# Designing a nanobody against a bacterial DUF4377 domain-containing protein

Target, a bacterial DUF4377 domain-containing protein: MKYLALLALLSSSAFAGGIDSDCTLNGKKLYGKVQVVTSFADFKVEEVHSFPDLKVEKKSSFADDCGEWEFVDSFPDFTIEYVTSFPDFKVEFVSSFPGLP

Starting nanobody: EVKLVESGGGLVQPGGSLRLSCAASGSISGFLFMGWYRQTPGKQRDLVADIFRNDVANYGDSVKGRFTISRDNTKNTVYLQMNSLKPEDTAVYYCYGFSLSGRDYWGQGTQVTVSS

All structures and binding effects described here are computed predictions, not laboratory measurements.

## Mutant 1: N54L, F98Q, L100K

The template, meaning the best design so far, is the starting nanobody, whose position on the target is uncertain. What happens when its CDR2 loop gains a hydrophobic side chain and CDR3 loses two?

Result: Computed binding goes down. The mutant has no reliable placement either, so contacts cannot explain why.

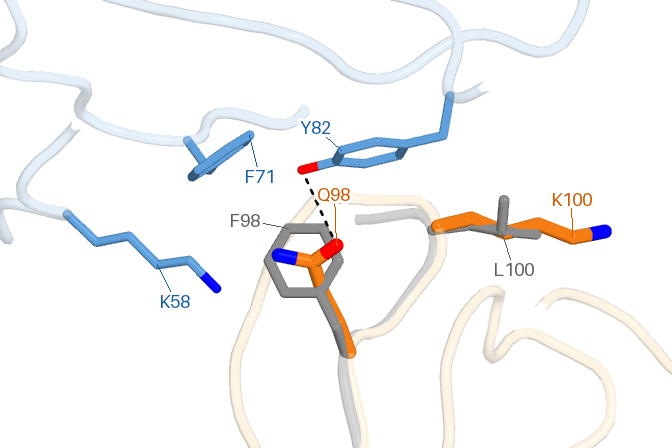
F98Q and L100K near target Lys58, Phe71 and Tyr82, with old side chains overlaid in gray, new ones orange and target residues blue. Each close-up shows one of several predicted models, with close polar atoms joined by dashes; only those that persist from model to model count as bonds in the text.

## Mutant 2: F52W, F98Q, D104S

Does it help to enlarge the CDR2 ring at Phe52 while removing a ring and a negative charge from CDR3?

Result: This mutant comes out behind in the prediction, and its interface remains undefined.

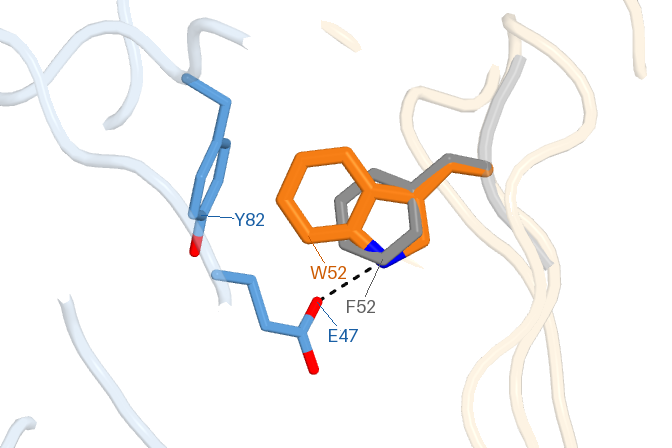
F52W with target Glu47 and Tyr82.

## Mutant 3: L32S, F52M, S101A

What if the binder's Leu32, in CDR1, becomes small and polar, Phe52 becomes a flexible methionine, and Ser101 in CDR3 loses its hydroxyl?

Result: The replacements are predicted to impair binding, with no dependable contacts to suggest a cause.

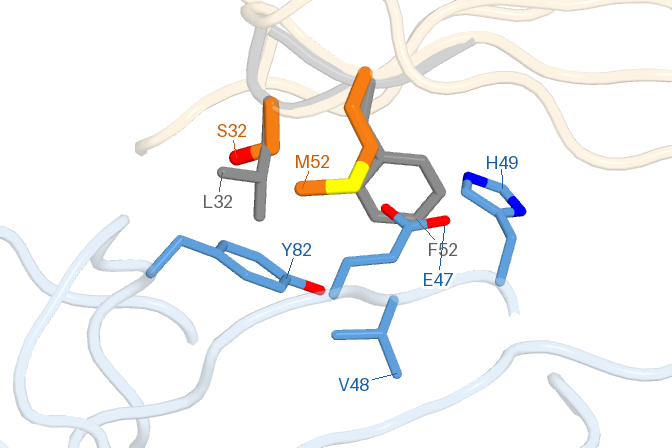
F52M and L32S with target Glu47, His49 and Tyr82.

## Mutant 4: L32H, S101Q

How does the binder fare with a polar ring replacing Leu32 and a longer amide replacing Ser101?

Result: Computed binding falls, and where the nanobody sits is still unclear.

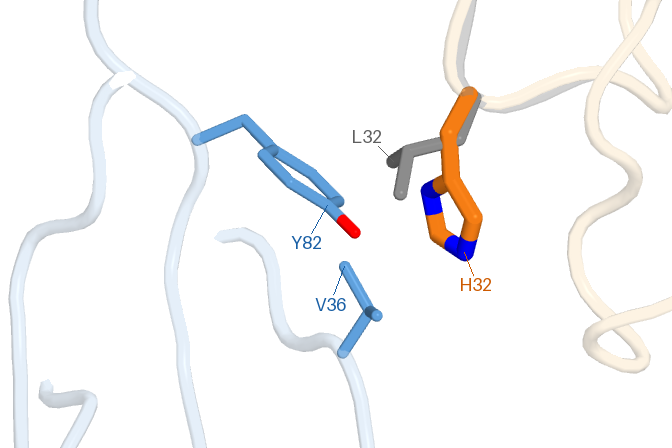
L32H with target Val36 and Tyr82.

## Mutant 5: L32Y, S101H

Do the same two positions suit aromatic rings that can form hydrogen bonds?

Result: The prediction puts this pair behind the template, again without a settled interface.

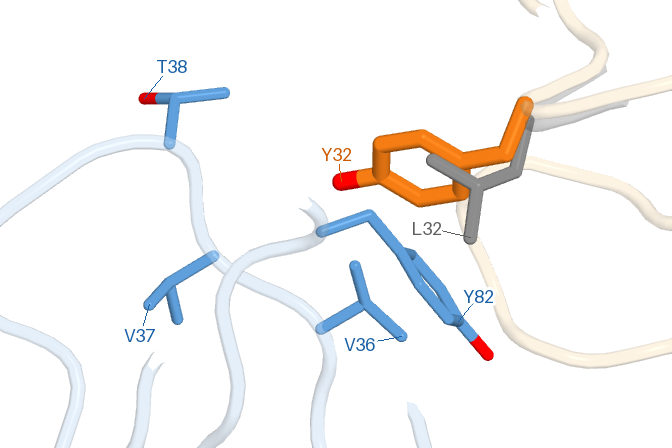
L32Y with target Val36, Thr38 and Tyr82.

## Mutant 6: N54Q, F98E, S101F

What follows from lengthening the binder's Asn54, making Phe98 acidic and giving Ser101 a hydrophobic ring?

Result: Computed binding drops. No trustworthy placement emerges to explain it.

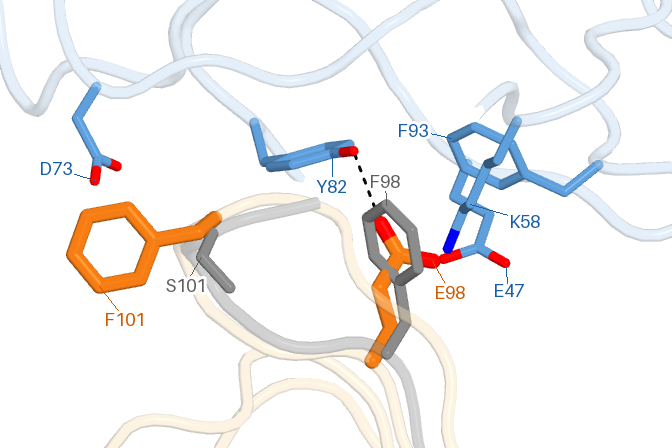
F98E and S101F with target Lys58, Asp73, Tyr82 and Phe93.

## Mutant 7: N58D, S101L

What if Asn58 in CDR2 becomes acidic and Ser101 in CDR3 becomes a branched hydrocarbon?

Result: Computed binding goes up sharply, and this mutant becomes the template. The nanobody now has a defined position, with Leu101 against target Thr38 and Asp58 grazing target Ser95. Leucine may help by covering threonine's methyl group, though neither replacement is tested alone.

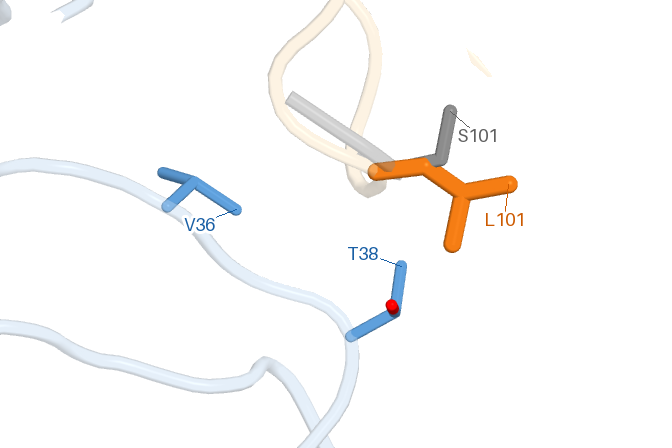
S101L with target Val36 and Thr38.

## Mutant 8: S29L, G30N, R53G

In CDR1, Ser29 and Gly30 make no lasting target contact, while Arg53 in CDR2 forms a salt bridge with target Glu47. What comes of enlarging the first two and removing the arginine side chain?

Result: The mutant comes out far behind in the prediction and loses its defined position. The missing salt bridge is a plausible cause, although the loops may also change shape.

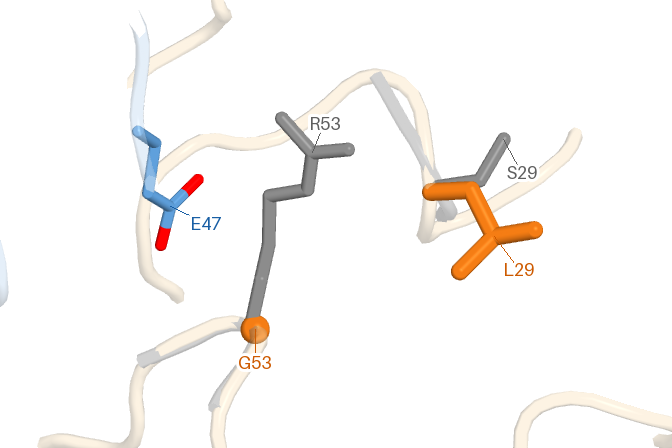
R53G and S29L overlaid on the template's pose, with target Glu47.

## Mutant 9: L32V, F52G, G102I

Binder Leu32 rests against target Phe71, Tyr82 and Phe93, Phe52 meets target Lys58 and Phe93, and Gly102 brushes target Val36. Does shrinking the first two and enlarging the third pay off?

Result: Computed binding goes down steeply, and the placement becomes uncertain. The smaller side chains probably leave the target's aromatic patch poorly covered.

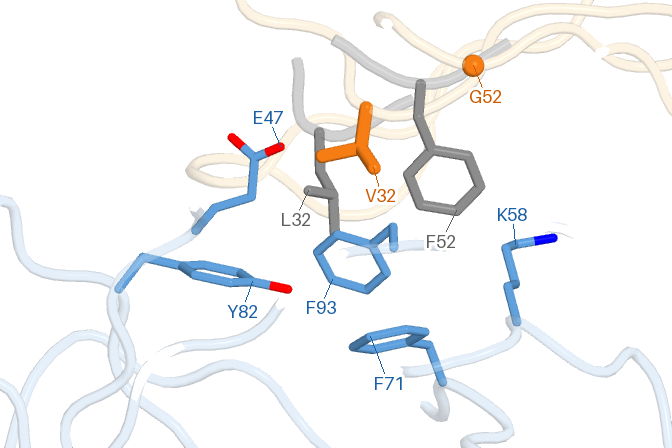
L32V and F52G with target Lys58, Phe71, Tyr82 and Phe93.

## Mutant 10: F52L, V56I, D104T

Binder Phe52 touches target Lys58 and Phe93, Val56 in CDR2 lies against target Val94 and Ser95, and Asp104 sits near target Asp73. What do two hydrophobic swaps and a neutral threonine do?

Result: They are predicted to improve binding, and all three join the template. Leu52 and Ile56 keep the same partners, while Thr104 hydrogen-bonds to target Asp73. Trading repulsion between acids for a hydrogen bond is the likeliest benefit, though its share is not isolated.

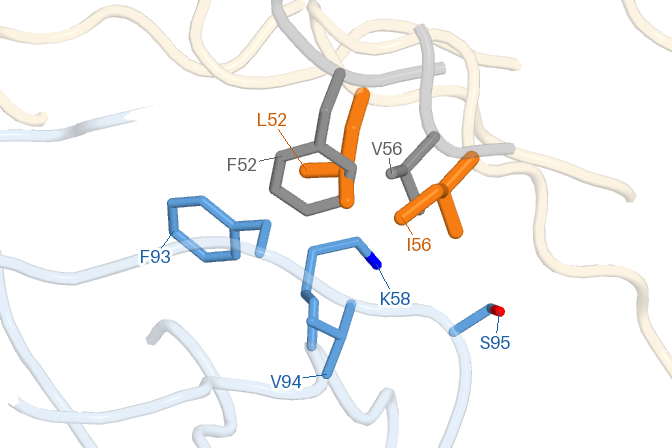
V56I and F52L with target Lys58, Phe93, Val94 and Ser95.

## Mutant 11: F33Y, D50F, L100R

Phe33 in CDR1 contacts target Lys58 and Phe71, Asp50 in CDR2 forms a salt bridge with that lysine, and Leu100 in CDR3 leans on target Tyr82. What if they gain a hydroxyl, a ring and a positive charge, respectively?

Result: Computed binding falls a long way, leaving no reliable interface. Losing both the salt bridge and leucine's hydrophobic contact could account for this.

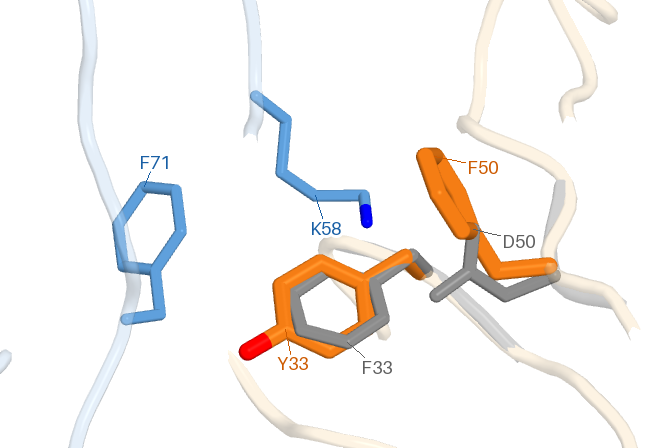
F33Y and D50F overlaid on the template's pose, with target Lys58 and Phe71.

## Mutant 12: L32F, I56L

Binder Leu32 sits among target Phe71, Tyr82 and Phe93, and Ile56 meets target Val94 and Ser95. Does changing their shapes matter if both stay hydrophobic?

Result: The prediction leaves this mutant far behind. Phe32 keeps target Phe71 and Phe93 but loses Tyr82, while Leu56 adds target Phe93 to its partners. These modest shifts do not fully explain the drop, but they suggest that exact fit matters.

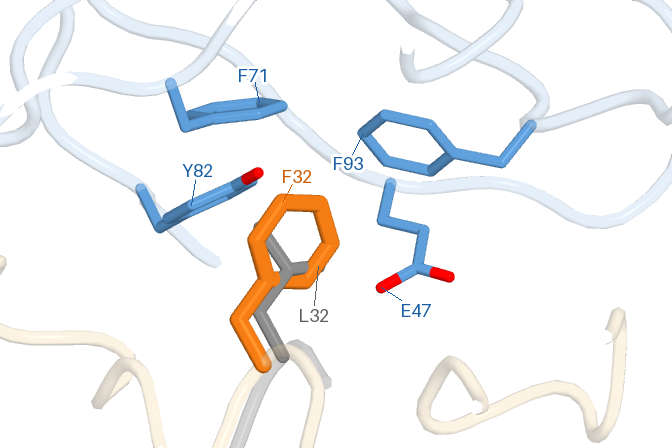
L32F with target Phe71, Tyr82 and Phe93.

## Mutant 13: L101W, G102R

Binder Leu101 rests on target Thr38, and Gly102 skims target Val36 and Asp73. How does CDR3 respond to a bulky tryptophan and a positive arginine?

Result: The pair is predicted to impair binding greatly. Trp101 only grazes target Val36 and Thr38, and Arg102 finds no lasting partner. This stretch of loop may be unable to seat such large side chains.

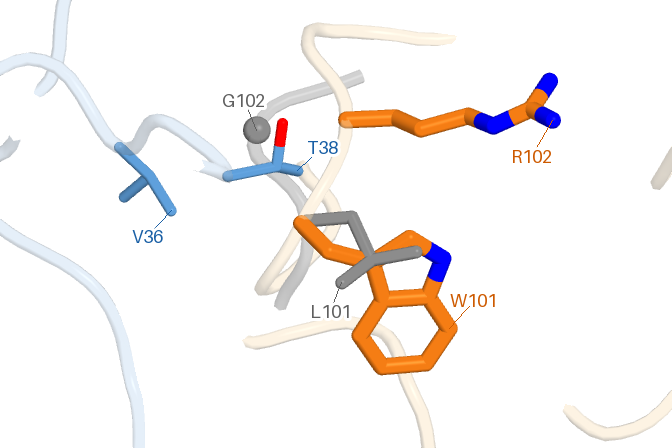
G102R and L101W with target Val36 and Thr38.

## Mutant 14: R53S, D58Y, L101S

Binder Arg53 pairs with target Glu47, Leu101 touches target Thr38, and Asp58 has no persistent contact in this template. What happens with serines at the first two and tyrosine at the third?

Result: Computed binding goes down sharply. Binder Tyr58 lies against target Glu57 and Lys58 and hydrogen-bonds to the backbone of target Lys58 and Val94. However, both serines make only faint contact, Leu52 leaves target Lys58, and Thr104 loses its bond to target Asp73. These losses apparently outweigh the new contacts.

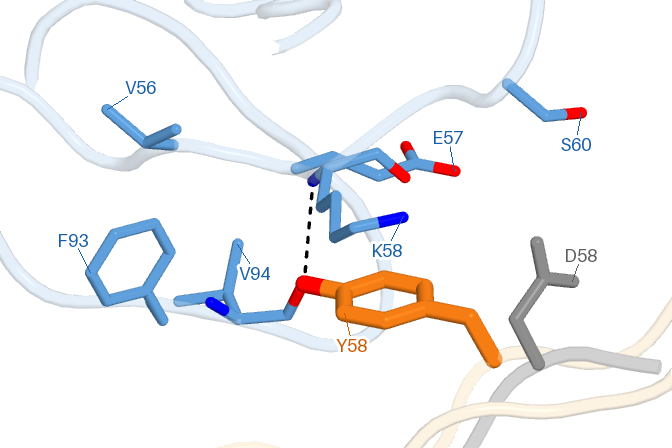
D58Y with target Glu57, Lys58 and Val94.

## Mutant 15: R53N, N54V, I56W

In CDR2, Arg53 bridges to target Glu47, Asn54 hydrogen-bonds to the backbone of target Phe93, and Ile56 covers target Val94 and Ser95. Can asparagine, valine and tryptophan take their places?

Result: This mutant lands far behind in the prediction, without a clear placement. It probably sacrifices both polar links, and tryptophan may crowd the interface.

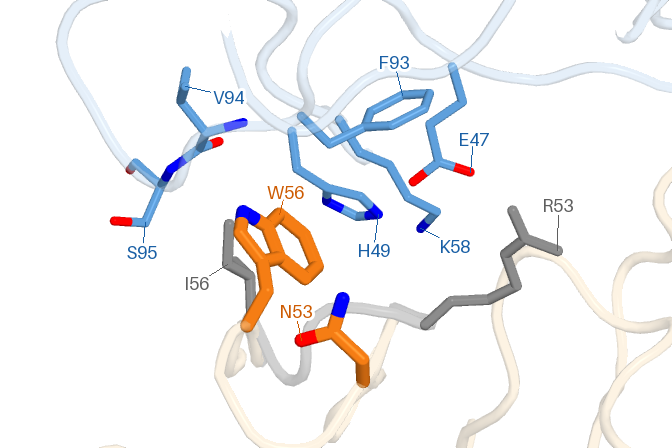
I56W and R53N with target Glu47, Phe93, Val94 and Ser95.

## Mutant 16: L52N, R53I, F98W

Binder Leu52 meets target Lys58 and Phe93, Arg53 pairs with target Glu47, and Phe98 presses against target Val36 and Phe71. What if the first turns polar, the second hydrophobic and the third larger?

Result: Computed binding drops heavily, and the position is no longer defined. Removing the salt bridge may again contribute, as may disturbed packing at the other two sites.

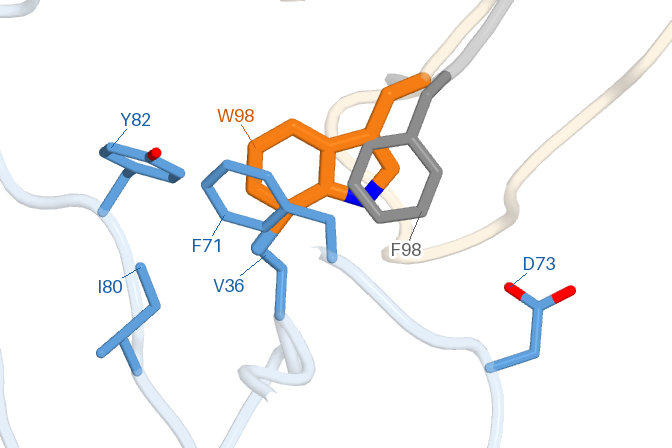
F98W with target Val36, Phe71 and Tyr82.

## Mutant 17: F33W, D50I

Binder Phe33 touches target Phe71 and Lys58, whose charge is balanced by binder Asp50. How do a larger ring and an uncharged isoleucine fare here?

Result: They are predicted to impair binding severely, and the placement becomes unreliable. As in mutant 11, the target's lysine loses its acidic partner, a likely cost, although both mutants also alter Phe33.

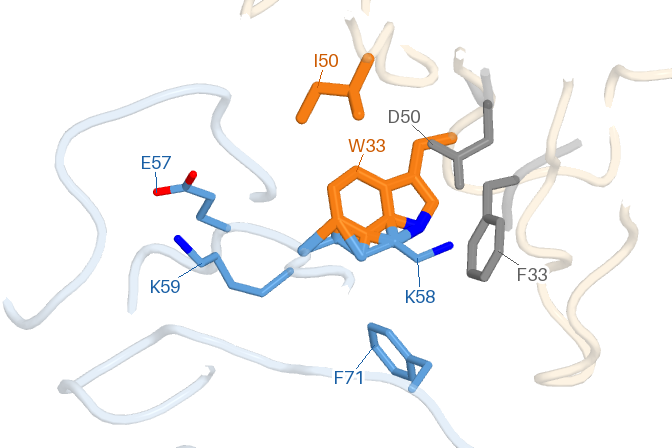
F33W and D50I with target Lys58 and Phe71.

## What the predictions favor

The best design overall is mutant 10, which carries F52L, V56I, N58D, S101L and D104T. It has a confidently modelled interface and comes out far ahead of the start in the prediction.

Final nanobody: EVKLVESGGGLVQPGGSLRLSCAASGSISGFLFMGWYRQTPGKQRDLVADILRNDIADYGDSVKGRFTISRDNTKNTVYLQMNSLKPEDTAVYYCYGFSLLGRTYWGQGTQVTVSS

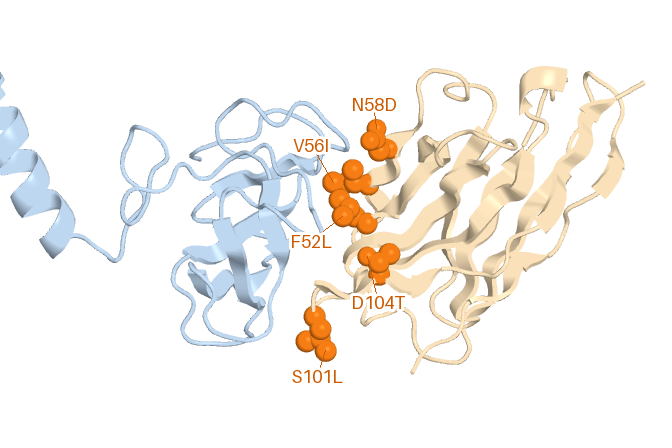
The final complex, with the target pale blue, the binder pale orange and side chains that differ from the start as orange spheres.

The predictions favor close hydrophobic cover of the target's Phe71, Tyr82 and Phe93, supplied by binder Leu32, Phe33, Leu52, Phe98 and Leu100. Medium-sized aliphatic side chains extend that cover, with Ile56 on target Val94 and Ser95, and Leu101 on target Thr38.

They also favor complementary polar groups on the binder: an acid at position 50 for target Lys58, a base at 53 for target Glu47, an amide at 54 for the backbone of target Phe93, and a neutral hydroxyl at 104 for target Asp73.

Because every mutant combines replacements, advice on single positions is an inference. The predictions argue against removing either salt bridge, placing an acid beside target Asp73, resizing binder Leu32, or putting tryptophan where smaller side chains already fit.